Designing a minibinder against protoporphyrinogen oxidase

A surface made mostly of loops poses a mixed chemical problem: it exposes greasy side chains, charged groups and bare backbone side by side, and a binder must cover the first without stranding the others. Our site, on protoporphyrinogen oxidase from Candidatus Verstraetearchaeota, is of this kind, and the binder is a helical protein of 84 residues. Nothing here is measured in a laboratory: every structure and outcome comes from computational prediction.

Target sequence, possibly one domain of the protein: MQSLKFRGKTIMVFPGVYAPSEDSFMLVDSAISRASGHILDLCCGTGIVGLCLADQAESVTAVDLNPSAVKNTRENFRLNGCYGKLCAVVGDLFGPLRGNLYDLILMNPPYLLDSDWEPKDLSWSGGEKGRKVIDRFLREVGKYLNESGRALFVQSTLNGVDESLELIEDEGLKGRVVNRRDFMFEGLVVIEMAWR

Starting binder: MSLEEIAEKLRNKLIEFIKAFYGGEEKVDEVYEEFQEVLREFLKKKGVSDERAEEVLEEAEEIVENSHGPTGELRKMLRLMEKA

A model of the two together, with the target as the first chain:
Amino acid sequence: MQSLKFRGKTIMVFPGVYAPSEDSFMLVDSAISRASGHILDLCCGTGIVGLCLADQAESVTAVDLNPSAVKNTRENFRLNGCYGKLCAVVGDLFGPLRGNLYDLILMNPPYLLDSDWEPKDLSWSGGEKGRKVIDRFLREVGKYLNESGRALFVQSTLNGVDESLELIEDEGLKGRVVNRRDFMFEGLVVIEMAWR
Amino acid sequence: MSLEEIAEKLRNKLIEFIKAFYGGEEKVDEVYEEFQEVLREFLKKKGVSDERAEEVLEEAEEIVENSHGPTGELRKMLRLMEKA
């Protein structure tokens, strides 16, 4: 069982859970100055994003479709003395959430989802595909966002940054890129959105 | 061919391999061999020693053998190729 330390937190990585990487760290670093109130961590994985923001939060709700990720998140909140702020549930994006509004919503989606990329479907085509989770998130996020709240998510340039910015505008929100790192084979961006 | 052109070709071959591997295609071994050839060409253009290039190819094979889905494998492989 692997572990790492980041921003004073110890993070254990359970088998079958996405290990934190540059995308995780960029999202935390971009969001930490905005952390307050009720935080929602979608596609939570190890819980690193919500955990690193927990000291400044009133509460953290963490959601992942993978039950192992939810267990991993709970253990990491326990290890770091933050369990009392956590509500972690197995679910598909906003599906388990009803009527709740959040001050900060965060998402680090896998850009090549197994559900978006099945052998018989073969619907993803590299480069500008793998948008199913991103599109669902962007179409729904406003319903859960407080009037003064913000949402931030990370994506690869391979999944289409302009497409995301356009969809955010279509949903009545204001979006902008607030962080970017270029690697040889892709760029990673953090996009922030809020009500106009 | 410039380094940028080889890098783009390499990324495209990696994606082609991941599709073949997770798609259960019979040509997956052939596509992997093609990926390995482009990876060797990229490493040579980058100035990587033959010894280090062999280590990179072994690490790439370990990533494939211990895959945790297409996203994780793609990300790990892209970072390996960049750090080489």

Mutations are always in the binder. Each trial is compared with the incumbent, the best design so far.

Trial 1. L78->F alters a leucine in the binder's fourth helix that packs on target F185. With this variant, interaction with the target is predicted to be favoured, and it becomes the incumbent. The ring keeps F185 and also reaches target E186, although a few contacts elsewhere lapse. A larger, flat side chain probably fills the space beside F185 better.

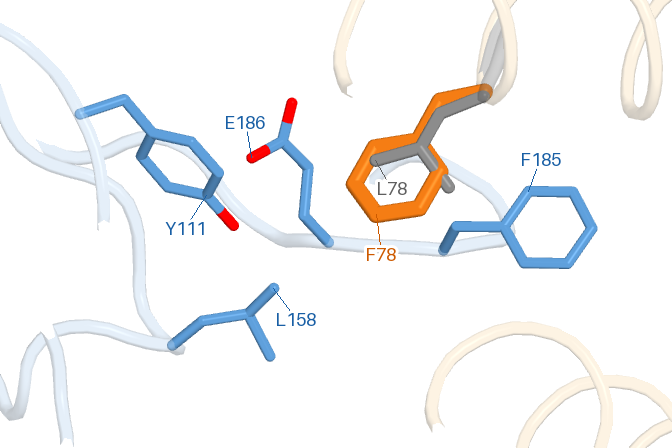
L78->F near target Y111, L158, F185 and E186, with the old side chain gray, the new one orange and target residues blue. Here and below, any dashes link polar atoms that lie close in one sampled model; the text counts only contacts that most of the models share.

Trial 2. R75->Y and M81->F both fall in the fourth helix. R75 hydrogen-bonds to target Y18 and forms salt bridges with target D23 and E186, while M81 rests on target F185. The computed verdict is a large loss, and the pair is discarded. No reliable bound structure emerges. Removing a positive charge from between two carboxylates is a plausible cause, but crowding by the new phenylalanine could also contribute.

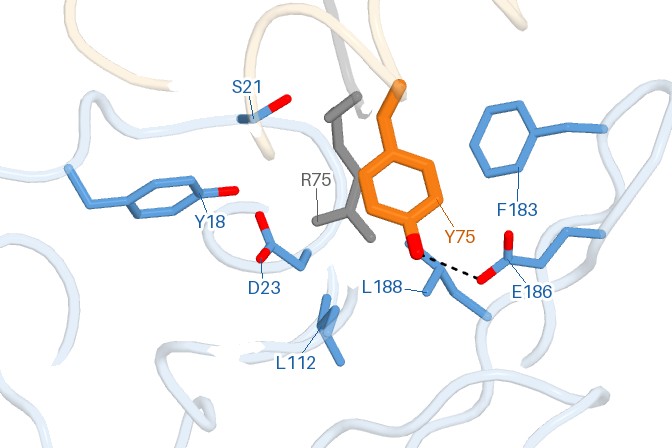
R75->Y with target Y18, D23 and E186 among its neighbours.

Trial 3. Y22->E replaces a tyrosine in the binder's first helix that lies against target L122. The mutation has no appreciable effect on predicted binding, so the incumbent stays. The glutamate touches target W117 instead. Since an acid serves about as well as a ring, this position probably contributes little.

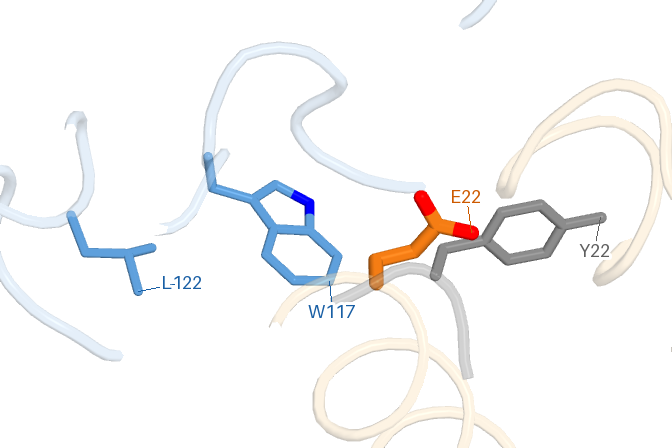
Binder Y22->E beside target W117 and L122.

Trial 4. L74->A shortens a fourth-helix leucine that packs on target Y111 and L112. Modelled recognition of the target is intact but no better, and the leucine is retained. Alanine only grazes those two residues. A hydrophobic contact can evidently look useful in a structure and still be dispensable.

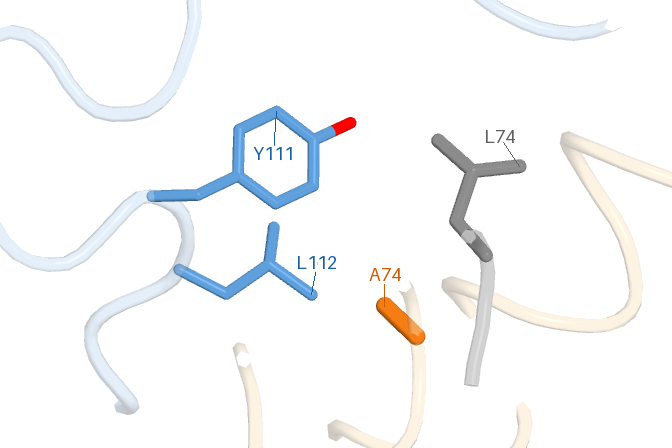
L74->A beside target Y111 and L112.

Trial 5. T71->D changes a threonine near the start of the fourth helix that touches target Y111 and hydrogen-bonds to its backbone. The predicted interaction is favoured, and this variant takes over as incumbent. Aspartate bonds to the backbone of both Y111 and L112 and packs against target Y18 and P110, while the binder's first helix gains contacts too. A carboxylate can accept hydrogen bonds from neighbouring backbone amides, which likely suits this exposed loop.

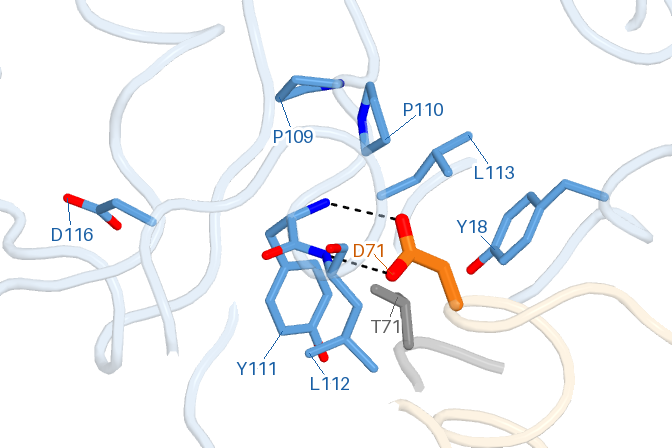
T71->D with target Y18, P110, Y111 and L112.

Trial 6. K19->L replaces a first-helix lysine that packs on target W117 and P119 and hydrogen-bonds to the W117 backbone. The computed verdict is neutral, and the incumbent stands. Leucine keeps only the packing on W117, suggesting that the lysine's hydrogen bond is worth little.

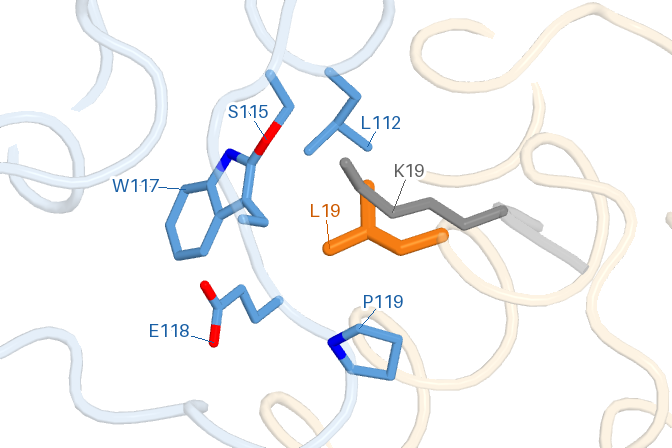
K19->L near target S115, W117 and P119.

Trial 7. R11->W and R79->Y exchange two arginines for aromatics. R11, in the first helix, packs on target L158, and R79, in the fourth, just brushes target E22. Together they severely impair predicted binding and are dropped. The model finds no dependable placement for the binder. Rigid rings may fit poorly where flexible, charged chains lay, but we cannot say which mutation is responsible.

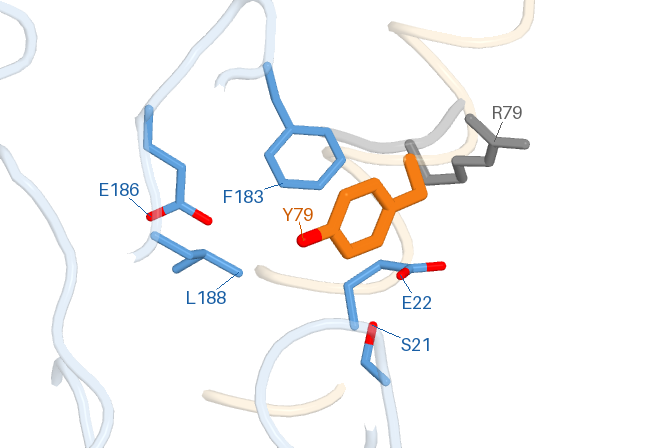
R79->Y near target S21, E22, F183 and E186.

Trial 8. E82->F alters a glutamate near the binder's C terminus that lies against target F183 and M184. Modelled recognition is far poorer, so the glutamate stays. The variant has no trustworthy pose to inspect. Although its target neighbours are hydrophobic, E82 hydrogen-bonds to the M184 backbone in several other models, and losing that ability may be the cost.

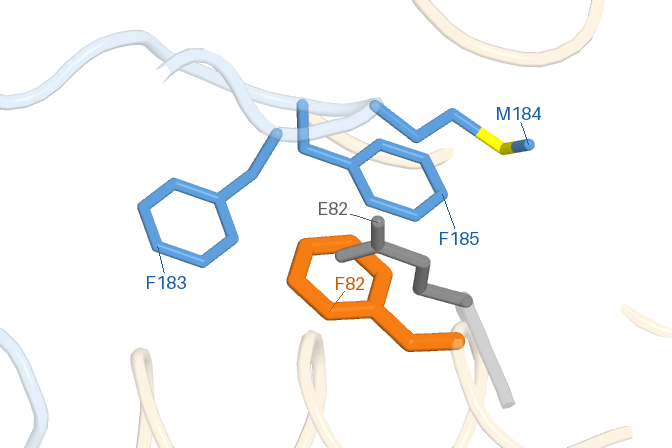
E82->F overlaid on the incumbent's pose, with target F183, M184 and F185.

Trial 9. K19->V returns to the lysine that contacts target W117 and P119. Interaction is predicted to be essentially unaffected, and the incumbent is kept. Valine meets target L122 and W124 instead, and nearby first-helix contacts rearrange. With lysine, leucine and valine performing alike, this edge of the interface appears permissive.

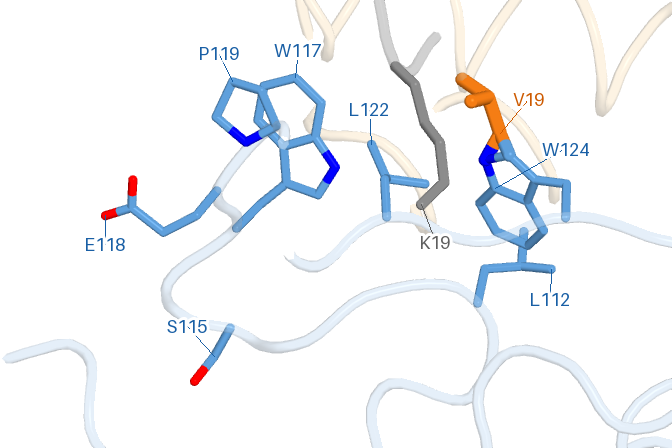
K19->V with target W117, P119, L122 and W124.

Trial 10. R11->G and N12->D change adjacent first-helix residues, which pack on target L158 and L122 respectively. The computed verdict is a loss, and neither is kept. The binder shifts its pose, glycine scarcely reaches target F185, and the aspartate finds no lasting partner. Glycine both removes the arginine's packing and tends to destabilise helices, though the aspartate may share the blame.

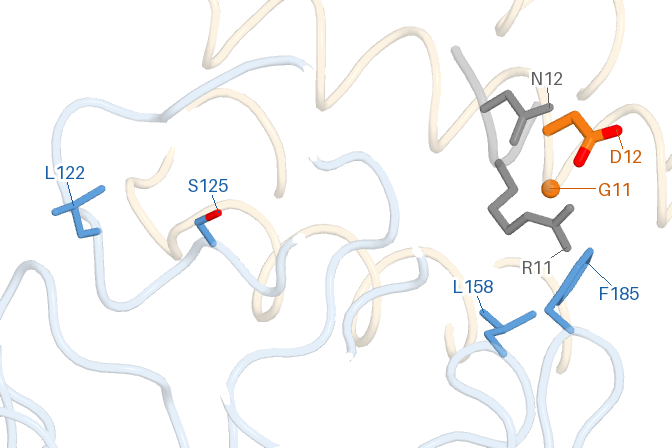
R11->G and N12->D near target L122, L158 and F185.

Trial 11. N12->T and F42->I alter the asparagine touching target L122 and a second-helix phenylalanine that packs on target M184 and F185. The pair greatly impairs predicted binding and is set aside. Threonine makes no stable contact, and isoleucine keeps F185 but loses M184. Thinner cover over these two hydrophobic residues is a reasonable explanation, although the mutations are not tested separately.

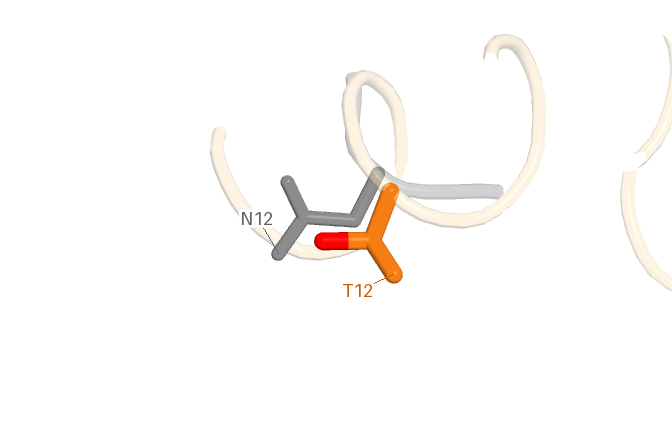
N12->T, with the earlier binder overlaid on the new pose and no target residue near enough to draw.

Trial 12. E82->I puts an aliphatic side chain in place of the glutamate lying on target F183 and M184. Recognition is predicted to be much poorer, and the incumbent remains. Again the model cannot settle on a complex. Two differently shaped hydrophobic residues now fail here, which strengthens the inference that this position needs a polar group for the target backbone.

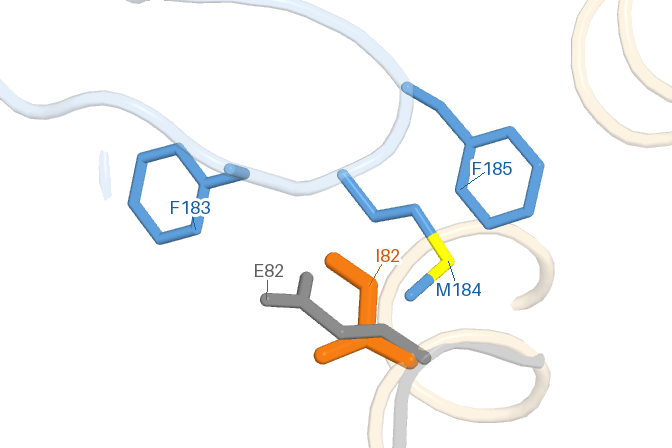
E82->I overlaid on the incumbent's pose, with target F183, M184 and F185.

Trial 13. I18->F enlarges a first-helix residue that packs on target L112. The modelled interaction is about unchanged, so isoleucine is retained. Despite its size, the ring makes only glancing contact with L112. The extra bulk apparently adds no useful packing.

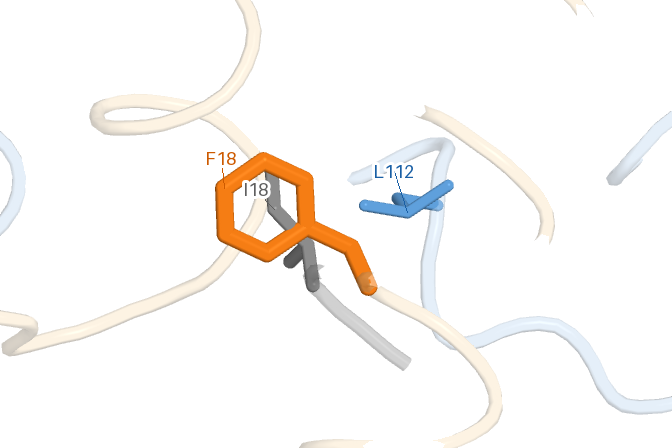
Binder I18->F beside target L112.

Trial 14. A7->I and H68->D change a first-helix alanine that hardly reaches target F185 and a loop histidine with no consistent target contact. The computed verdict is a gain, and both mutations enter the incumbent. Isoleucine packs on target M184 and F185, while aspartate lightly touches target G16. Binder R11 also gains a hydrogen bond to the F185 backbone, and binder F78 reaches target L158. Fuller burial of M184 and F185 is an attractive explanation, but the credit belongs to the pair.

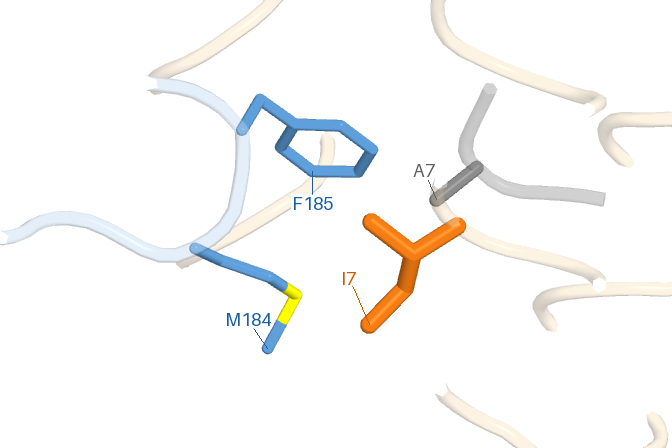
A7->I beside target M184 and F185.

Trial 15. F78->I replaces the ring that now packs on target L158, F185 and E186. This sharply impairs predicted binding, and phenylalanine stays. Isoleucine holds only F185, as leucine did at the start. Both aliphatic residues fare worse than phenylalanine, probably because they cannot span this part of the surface.

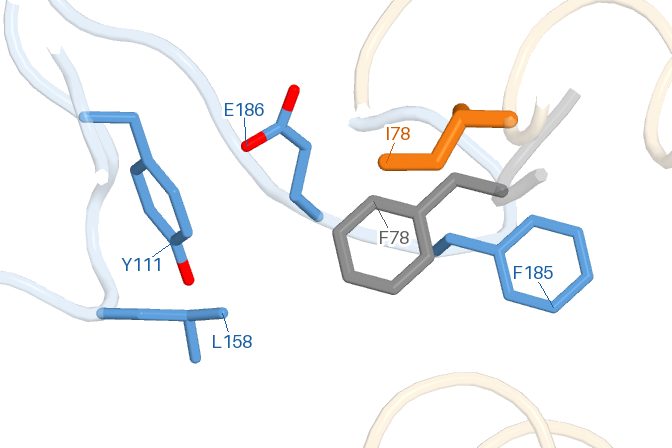
F78->I with target Y111, L158, F185 and E186.

Trial 16. F42->R and F78->W alter two binder rings that share target F185, with F42 also touching target M184, and F78 target L158 and E186. Modelled recognition is far poorer, and both phenylalanines are kept. Arginine retains M184 but loses F185, whereas tryptophan keeps the old contacts and adds target L112. A charge beside the hydrophobic patch may be costly, or the indole may be too large. Either way, a wider reach does not guarantee a better design.

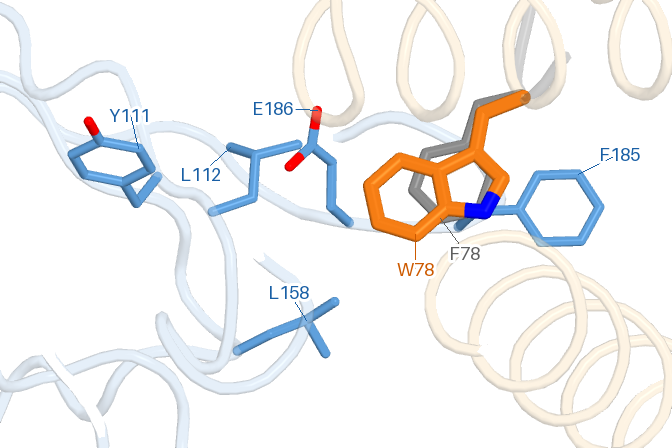
F78->W with target Y111, L112, L158, F185 and E186.

Trial 17. R11->V replaces the arginine that packs on target L158 and F185 and hydrogen-bonds to the F185 backbone. Interaction is predicted to be disfavoured, and the incumbent holds. Valine touches F185 but gives up L158 and the hydrogen bond. This single mutation shows that position 11 matters in its own right, probably because arginine combines a long nonpolar stem with a hydrogen-bonding tip, as valine, glycine and tryptophan cannot in the same way.

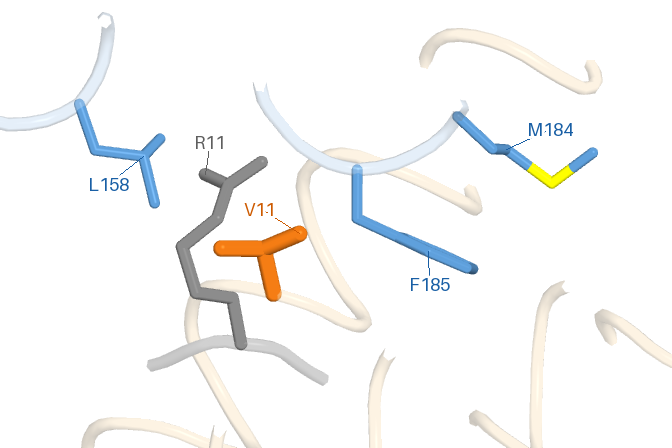
R11->V near target L158, M184 and F185.

Trial 18. G69->H adds a side chain in the loop before the fourth helix, where glycine has no regular target contact. The computed verdict is a gain, and the variant becomes the incumbent. Histidine packs on target V17 and Y18, and binder D68 now hydrogen-bonds to the backbone of target G16. Binder R75 loses target Y111 and binder F78 loses target L158, but engaging a further stretch of target loop seems to outweigh this.

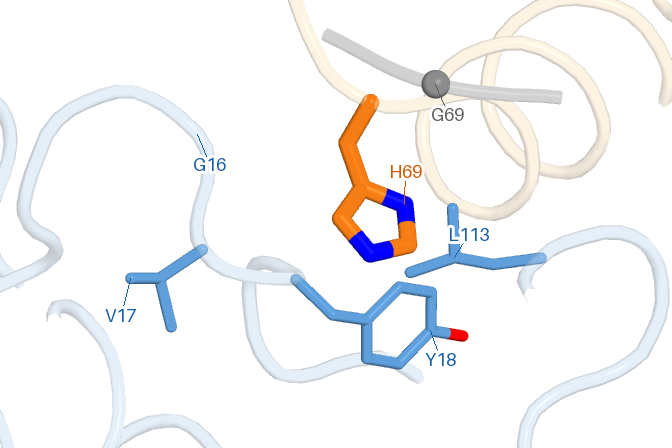
G69->H with target G16, V17, Y18 and L113.

This last incumbent is the best design overall. It carries A7->I, H68->D, G69->H, T71->D and L78->F, has a confidently modelled interface, and is predicted to bind far better than the starting design.

Final binder: MSLEEIIEKLRNKLIEFIKAFYGGEEKVDEVYEEFQEVLREFLKKKGVSDERAEEVLEEAEEIVENSDHPDGELRKMFRLMEKA

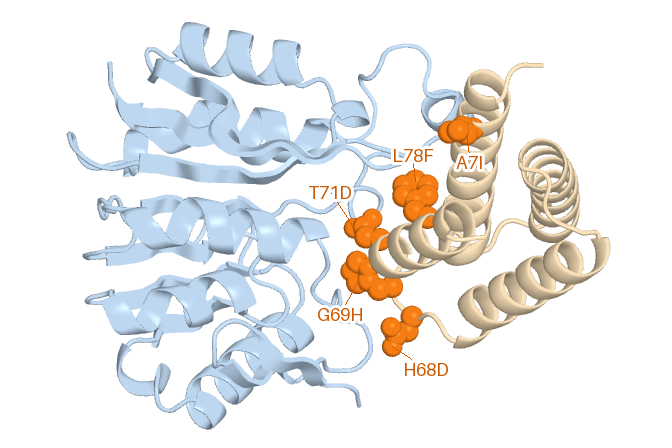
The final complex, with the target pale blue, the binder pale orange and side chains that differ from the start as orange spheres.

The predictions favour a binder that surrounds target M184 and F185 with hydrophobic side chains, here binder I7, L10, F42, F78 and M81. Phenylalanine is the best residue tried at 78, and both trials that replace F42 fare badly, though each includes a second mutation. Around this patch, they favour side chains that can hydrogen-bond to target backbone: arginine at binder position 11, glutamate at 82 and aspartate at 71. In the binder's loop, histidine at 69 usefully covers target V17 and Y18, with D68 alongside. Binder R75 and R79 pair with the target's acidic D23, E186 and E22 and seem worth keeping, although neither is tested alone.

Binder positions 18, 19, 22 and 74 tolerate the substitutions tried without predicted gain. What the predictions argue against is shortening the side chain at 11, using aliphatic residues at 78, and making 82 hydrophobic simply because its target neighbours are.